Side-chain chemistry of a minibinder against an NTP pyrophosphatase

A surface that mixes charged and greasy groups is awkward to cover, because a partner must displace water from the hydrocarbon without leaving any buried charge unsatisfied. This site on NTP pyrophosphatase, a non-canonical NTP hydrolase, posed that problem for a 93-residue minibinder: its helices and loops carried glutamates, arginines and nonpolar side chains close together. All structures and binding outcomes described here came from computation, and none was measured.

Target sequence: MSLDAVLHEVRGERERQDAKWGPQAHDPATWLMILAEEVGEANQAAFEHLHPTFDKRAVTRGRRPLSEYRDELIQVAAVAVAAIEALDRQSS

Starting binder sequence: SSERRLREIEEVAEEIIEERGKLTLEDVIEKLHNELGVEPVFLRQLEKQVLAVDVSEMSPEELAEKLSAKMPPQFKDELKAILKAMVAVRKAN

Computed backbone of the complex, before any changes:
């Protein structure tokens, strides 16, 4: 997959966020809280792929596919983009 | 965040509430991080808010709703579940 194709997916996620939540304005600490939660979701997805039996919830579900980790990374990227857009709106 | 993530957080929060008298807020943070990957910086911000309020006058549900009202809308339900568990642990100690 090309860089352009990945960036297109990030743009699509940004559009979904704006459609669902509207444009957001937060201070940097709050944007970093949002970003940290998305990183935690990506970490969980990766861990559940690598170690599918680490707790009893994971045993009944089986190995989590890497496609879910990939989707979380798209969301991580989208939050970073949203934070930059919000900063730029405030600075201009 | 997804419906799966929300349900998992709610399940762990219920386990915390059931054991609230045996746990510290540090234990709550460790459990959410170790089991679900919730980042400590996120949890420390919520802990700070819980420690800044008088927990004796409102139920955990009422305080969680109040504290989550100004949080990002995409995490509102996750924040309510975590805050409810933290408040319950604090009230039990």
């Amino acid at each position: 997959m090309s860089l352009d194709a990945v960036l297109h997916e990030v743009r699509g996620e940004r559009e979904r966020q704006d459609a669902k939540w509207g444009p957001q304005a937060h201070d940097p600490a709050t944007w970093l809280m949002i970003l940290a939660e998305e990183v935690g979701e990506a970490n969980q997805a990766a861990f559940e792929h690598l170690h599918p039996t680490f707790d009893k919830r994971a045993v009944t579900r089986g190995r989590r596919p890497l496609s879910e980790y990939r989707d979380e990374l798209i969301q991580v990227a989208a939050v970073a983009v949203a934070a930059i857009e919000a900063l730029d709106r405030q600075s201009s | 965040s997804s419906e799966r993530r929300l349900r998992e957080i709610e399940e762990v929060a219920e386990e915390i509430i059931e054991e609230r008298g045996k746990l510290t807020l540090e234990d709550v943070i460790e459990k959410l991080h170790n089991e679900l990957g919730v980042e400590p910086v996120f949890l420390r911000q919520l802990e700070k808010q819980v420690l800044a309020v008088d927990v004796s006058e409102m139920s955990p549900e009422e305080l969680a709703e109040k504290l989550s009202a100004k949080m990002p809308p995409q995490f509102k339900d996750e924040l309510k579940a975590i805050l409810k568990a933290m408040v319950a642990v604090r009230k039990a100690n």

In the starting model, binder R4, R5 and E8 on helix 1 made charged and polar contacts, while the binder loop from P72 to F75 lay against a region that included target W21 and I34. Each variant was made from the best design up to that point, called the template, and judged against it. Substitutions always refer to the binder.

E8A likely made the binder a looser one than the template. On helix 1, binder E8 had hydrogen-bonded to target Q44 and formed a salt bridge with target R61, although it also sat near the like charge of target E48. The alanine variant could not be placed reliably on the target. A methyl group can make neither polar interaction, so I inferred that those interactions had been worth more than the repulsion cost.

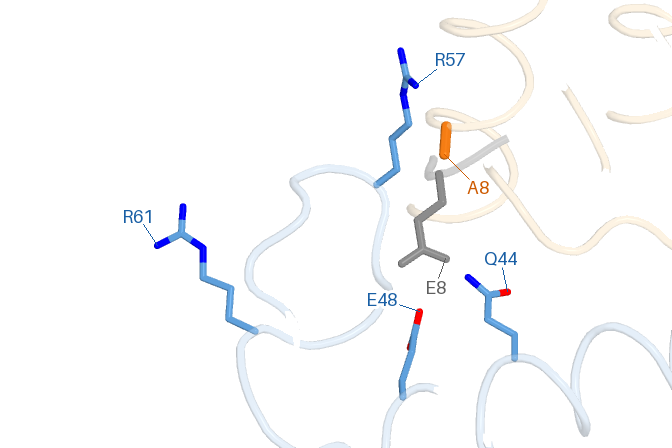
E8A is shown with the old side chain in gray, the new one in orange, and target Q44, E48, R57 and R61 in blue. Dashes in these pictures mark polar contacts in a single prediction; the text follows the consensus of the predictions, so the two can differ.

The predicted interaction of the S1H/R4K/P73S variant lost strength against the template. Binder S1 had made a backbone hydrogen bond to target E41, binder R4 had paired with target E48 and E68 while leaning on target R64, and binder P73 had rested on target W21. With no dependable model of the new complex, and three contact positions altered together, the loss could not be assigned to any one substitution.

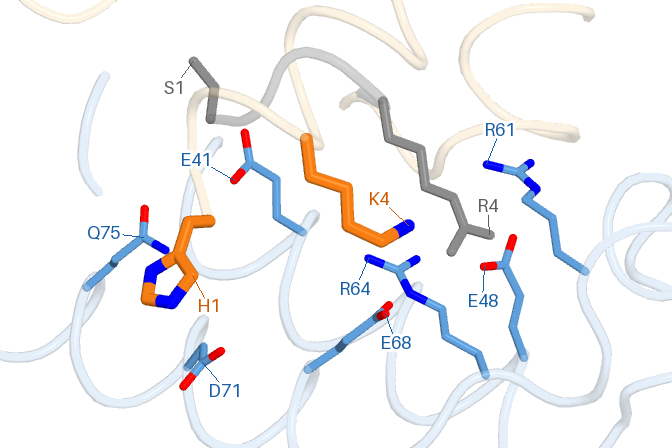
R4K and S1H are shown with target residues including E41, E48, R61, R64 and E68.

Modeling suggested that, upon V12Y/E39W, the binder lost affinity for the target. Binder V12 on helix 1 had only grazed target R57, and binder E39, in a loop, had lain against target A36. Both became large aromatics, which may have been hard to accommodate, but the variant's position was too uncertain to reveal a clash at either site.

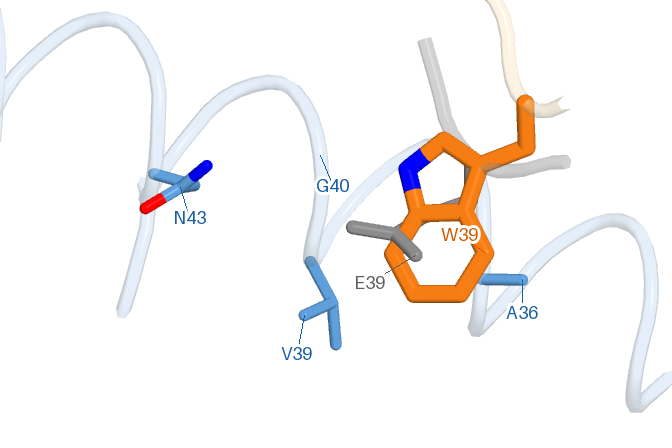
E39W is shown with target A36, V39, G40 and N43.

The P73W variant looked like a worse binder than the template in the predictions. The ring of binder P73 had sat against target W21, a common pairing of proline with an aromatic side chain. No trustworthy arrangement emerged for its replacement. Tryptophan offers more surface but gives up proline's compact shape and backbone restraint, either of which may have mattered to this loop. The starting design remained the template.

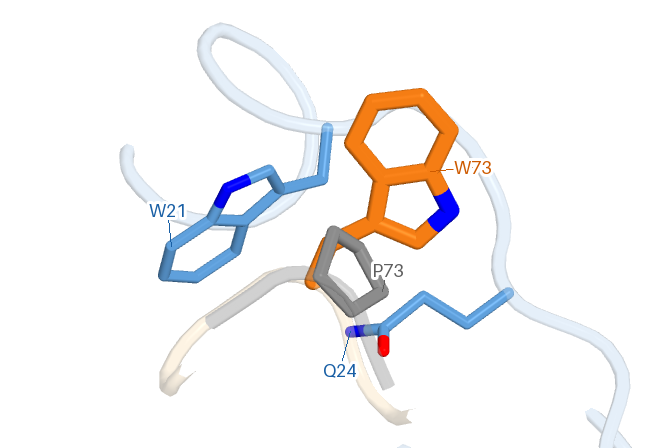
P73W is shown with target W21 and Q24.

E78K likely made the binder tighter than the template. On helix 5, binder E78 had faced two other carboxylates, target E37 and E41. Lysine formed salt bridges to both and laid its chain along E37, so turning repulsion into attraction was the natural explanation. Nearby, binder F75 exchanged a contact with target E38 for one with target M33. E78K was carried forward.

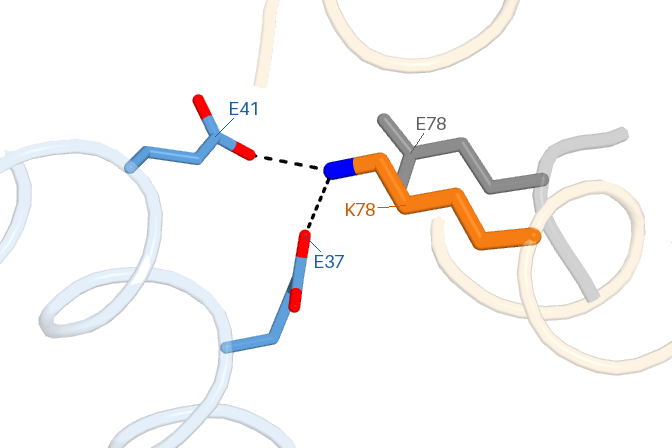
E78K is shown with target E37 and E41.

The computed interaction of the R4D variant lost a great deal of strength against the template. Binder R4 had formed a salt bridge with target E48 and lain against target R64, despite the positive charges of target R61 and R64. The variant had no well-defined binding mode. Aspartate might seem suited to those arginines, but it was plausibly too short to replace the packing, and its charge would oppose target E48.

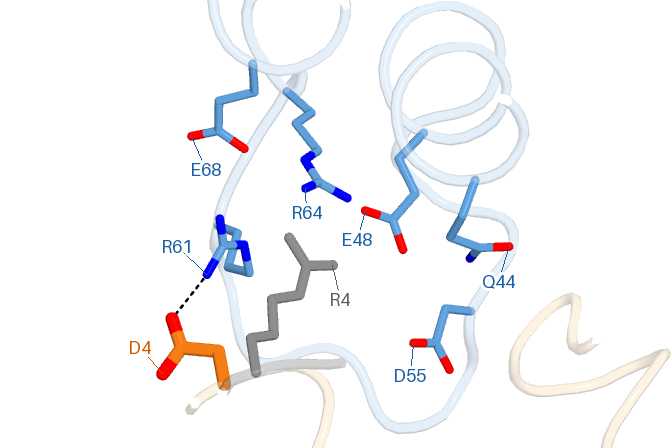
R4D is shown with target residues including E48, R61, R64 and E68.

Modeling suggested that, upon E11D, the binder retained about the same affinity. Binder E11 on helix 1 had only brushed target R57, and the shorter aspartate held no consistent contact. Elsewhere, binder L46 met target M33, while binder K31 came near the like charge of target R57. Position 11 appeared peripheral, and the substitution was not kept.

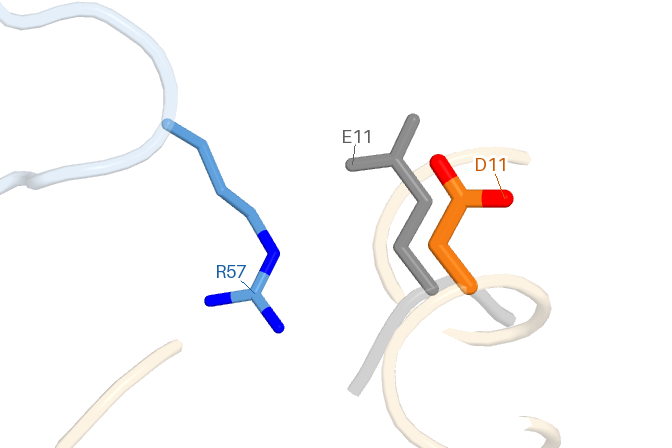
E11D is shown with target R57.

The G37M variant looked, by computation, like a far better binder than the template. Binder G37, in the loop after helix 2, had made only glancing contact with target G40 and N43. Methionine reached across target N43, Q44 and F47, and binder L46 also gained contact with target M33. A flexible thioether suits an aromatic neighbor, and the large gain probably came from covering surface that glycine had left open. G37M joined the template.

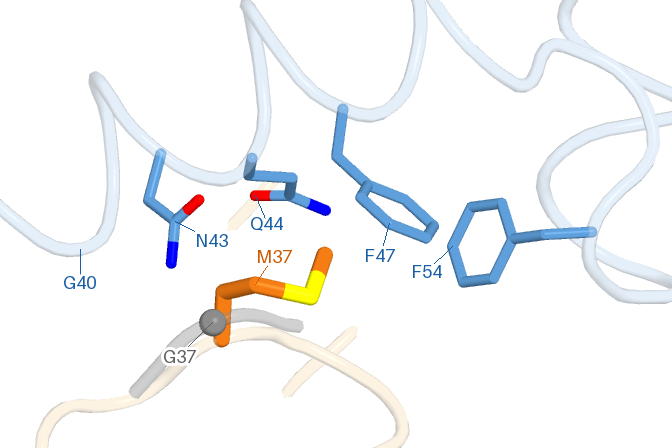
G37M is shown with target G40, N43, Q44, F47 and F54.

S1G/F75I/K78P likely produced a tighter binder than the template. At the binder's N terminus, G1 made a backbone hydrogen bond to target E41, which serine had by then only skimmed. In the binder loop, I75 kept phenylalanine's contacts with target I34 and E37 and added target M33, which F75 no longer reached in this template. Against that, binder P78 gave up the salt bridges to target E37 and E41, and binder M71 lost contact with target M33. The net gain did not show that each substitution helped, but all three were carried forward.

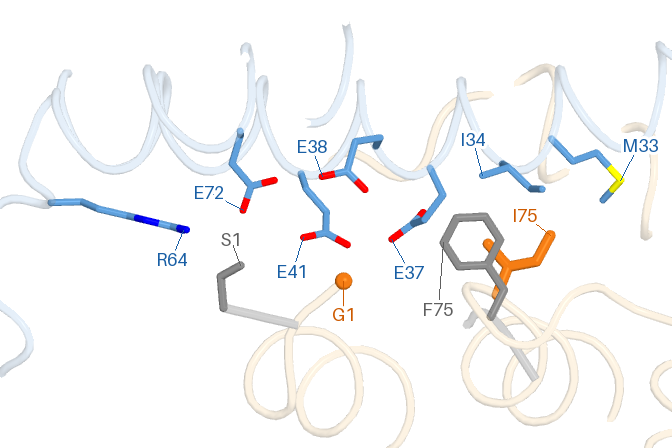
F75I and S1G are shown with target residues including M33, I34, E37 and E41.

The predicted interaction of the E8S/E35W/M37Q variant weakened greatly against the template. Binder E8 had engaged target Q44 and R61, binder E35 on helix 2 had paired with target R57, and binder M37 had covered target N43, Q44 and F47. The new complex could not be modeled with confidence. The earlier results at positions 8 and 37 made both suspects, but their shares could not be separated from that of E35W.

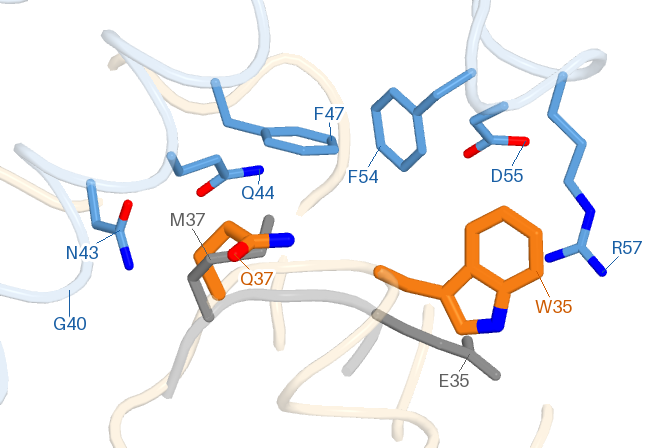
M37Q and E35W are shown with target residues including N43, Q44, F47 and R57.

Modeling suggested that, upon R4K/I75V, the binder lost affinity. Binder K4 preserved the salt bridge to target E48 but not arginine's packing against target R61. Binder V75, one carbon smaller than isoleucine, still touched target E37 but lost M33 and I34. Binder L46 also left target M33, while binder E11 gained a salt bridge to target R57. Thinner packing was a reasonable explanation, though either substitution could have been responsible.

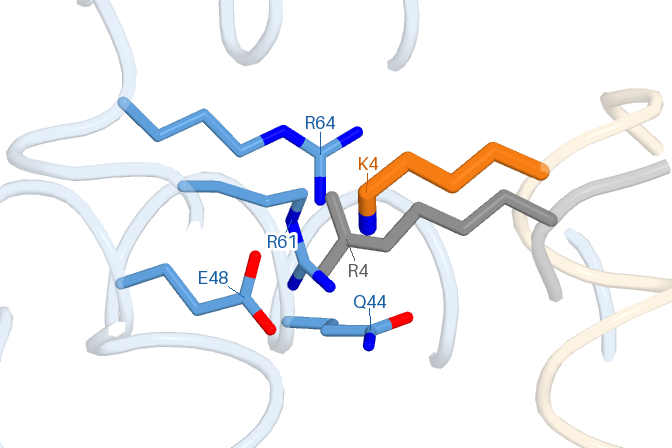
R4K is shown with target Q44, E48, R61 and R64.

The P78K variant looked like a better binder than the template in the calculations. Binder P78 had no persistent partner, whereas the restored lysine again lay along target E37 and bridged to target E37 and E41. Binder R5 also settled against target G40. This suggested that proline had been a liability, outweighed by S1G, F75I or both. Lysine returned to the template.

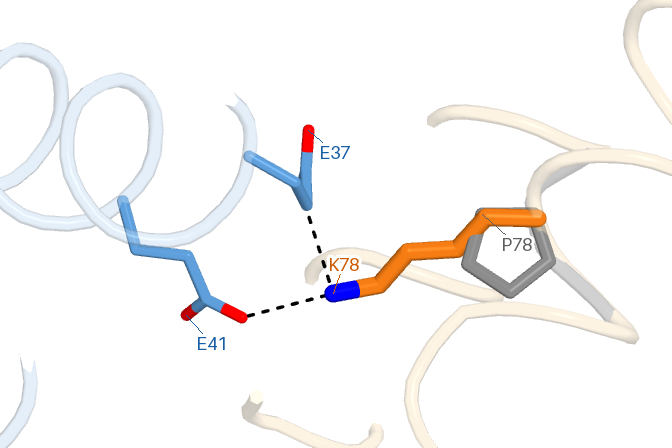
P78K is shown with target E37 and E41.

R4Y likely left the binder neither tighter nor looser than the template. Binder R4 had paired with target E48 and rested on target R61, at the price of sitting among positive charges. Tyrosine hydrogen-bonded to target E48 and R64 and packed against both R61 and R64. A long, neutral hydrogen-bonding side chain could apparently make up for the lost salt bridge. The template kept arginine.

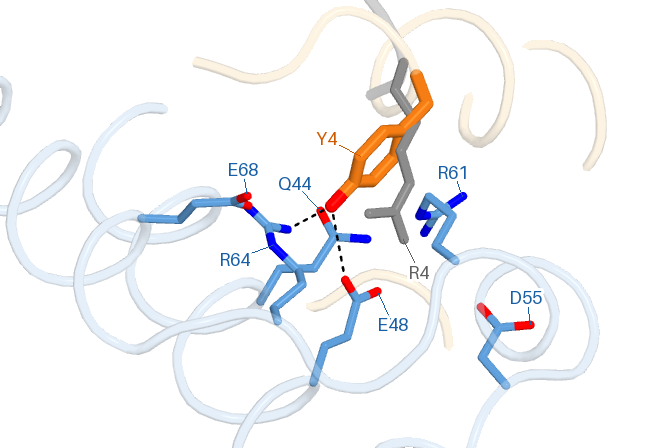
R4Y is shown with target residues including E48, R61 and R64.

The modeled interaction of the I75R variant fell far below the strength of the template. Binder I75 had covered target M33, I34 and E37. Arginine kept the latter two contacts and added a salt bridge to target E38, but lost M33. The new ion pair probably could not repay the lost packing and the cost of stripping water from a charge in a partly nonpolar setting.

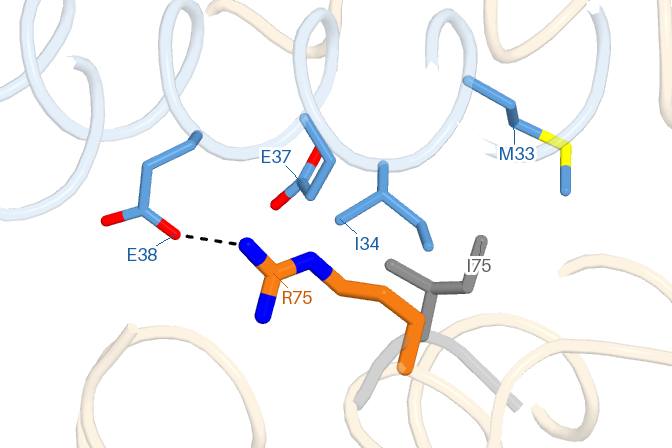
I75R is shown with target M33, I34, E37 and E38.

Modeling suggested that, upon N34V/L79S, the binder gained affinity. Binder position 34 on helix 2 had no lasting contact with the target as either residue, and binder position 79 on helix 5 only grazed target M33 before and after. The contacts did not explain the gain, and neither substitution was tested alone. Both were carried forward.

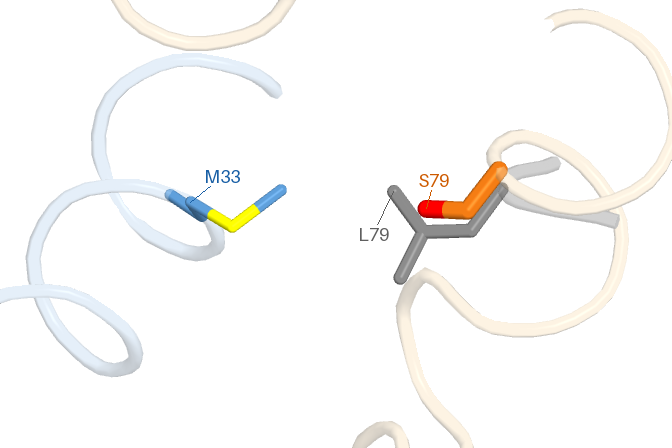
L79S is shown with target M33.

The R5Q variant looked like a worse binder than the template when modeled. On helix 1, binder R5 had formed a salt bridge with target E37, lain across target G40 and E41, and hydrogen-bonded to target Q44. Glutamine engaged only Q44. New contacts appeared between binder G1 and target E38, binder R4 and target R64, and binder E8 and target R61, but they apparently did not make up for arginine's charge and reach.

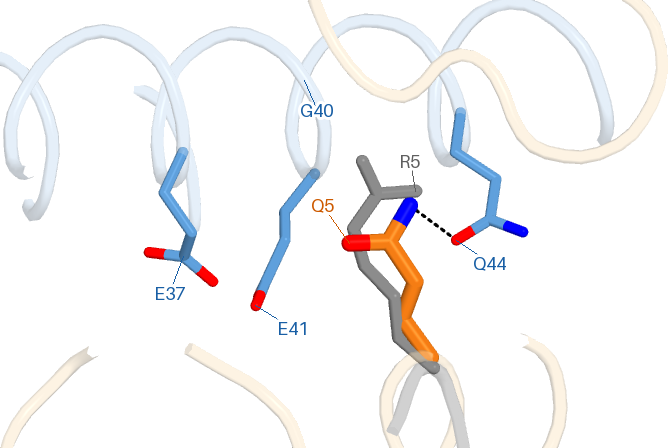
R5Q is shown with target E37, G40, E41 and Q44.

E11Q likely made the binder neither tighter nor looser than the template. Binder E11 had no stable partner in this template, and glutamine just reached target R57. Together with E11D, this suggested that little depended on the charge or exact length at this position. The template was unchanged.

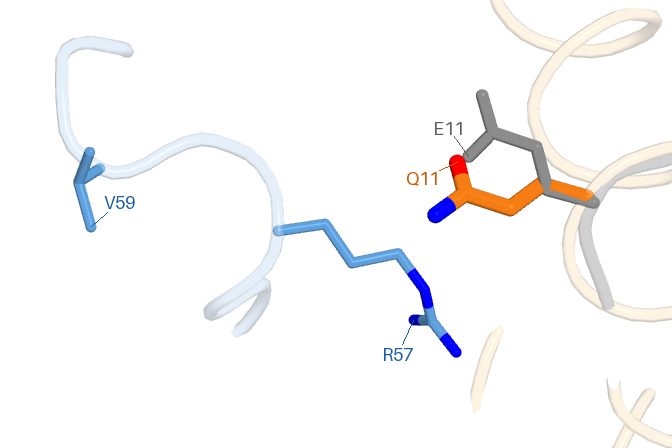
E11Q is shown with target R57 and V59.

The best design overall was the one reached with N34V/L79S, which differed from the start by S1G/N34V/G37M/F75I/E78K/L79S. It was predicted to bind far better than the starting design, and its interface was modeled with confidence.

Final binder sequence: GSERRLREIEEVAEEIIEERGKLTLEDVIEKLHVELMVEPVFLRQLEKQVLAVDVSEMSPEELAEKLSAKMPPQIKDKSKAILKAMVAVRKAN

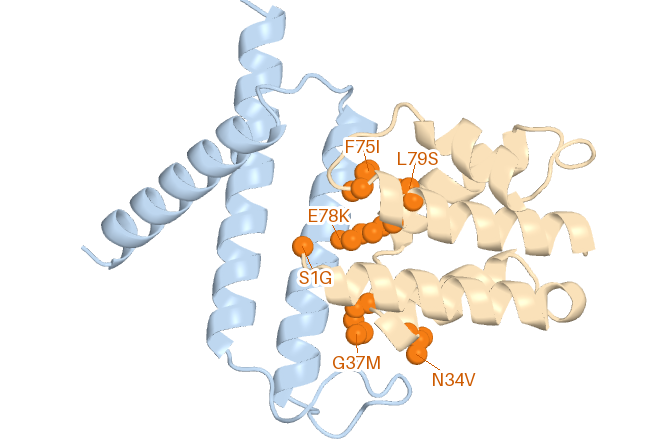
The whole final complex is shown with the target in pale blue, the binder in pale orange, and side chains that differ from the start as orange spheres.

Taken together, the predictions favored long, positively charged side chains facing target E37 and E41, supplied by binder R5 and K78. They favored nonpolar packing beside those charges, with binder M37 across target N43, Q44 and F47, and binder I75 against target M33, I34 and E37, although isoleucine's advantage over phenylalanine was never isolated. In the final model, binder F42, Q45 and L46 also gathered around target M33, binder P72 rested on target H26, T30 and I34, and binder P73 and Q74 lay against target W21. On binder helix 1, glutamate at position 8 hydrogen-bonded to target Q44, and position 4 accepted either arginine or tyrosine, each able to reach target E48 and pack against a target arginine. Binder position 11 tolerated both conservative changes tried.

The predictions argued against an acid at binder position 4 or 78, proline at 78, glutamine at 5, alanine at 8, glycine at 37 and tryptophan at 73. They also argued strongly against arginine at 75: even on this glutamate-rich surface, positive charge appeared to help only where it met a carboxylate without sacrificing nonpolar packing.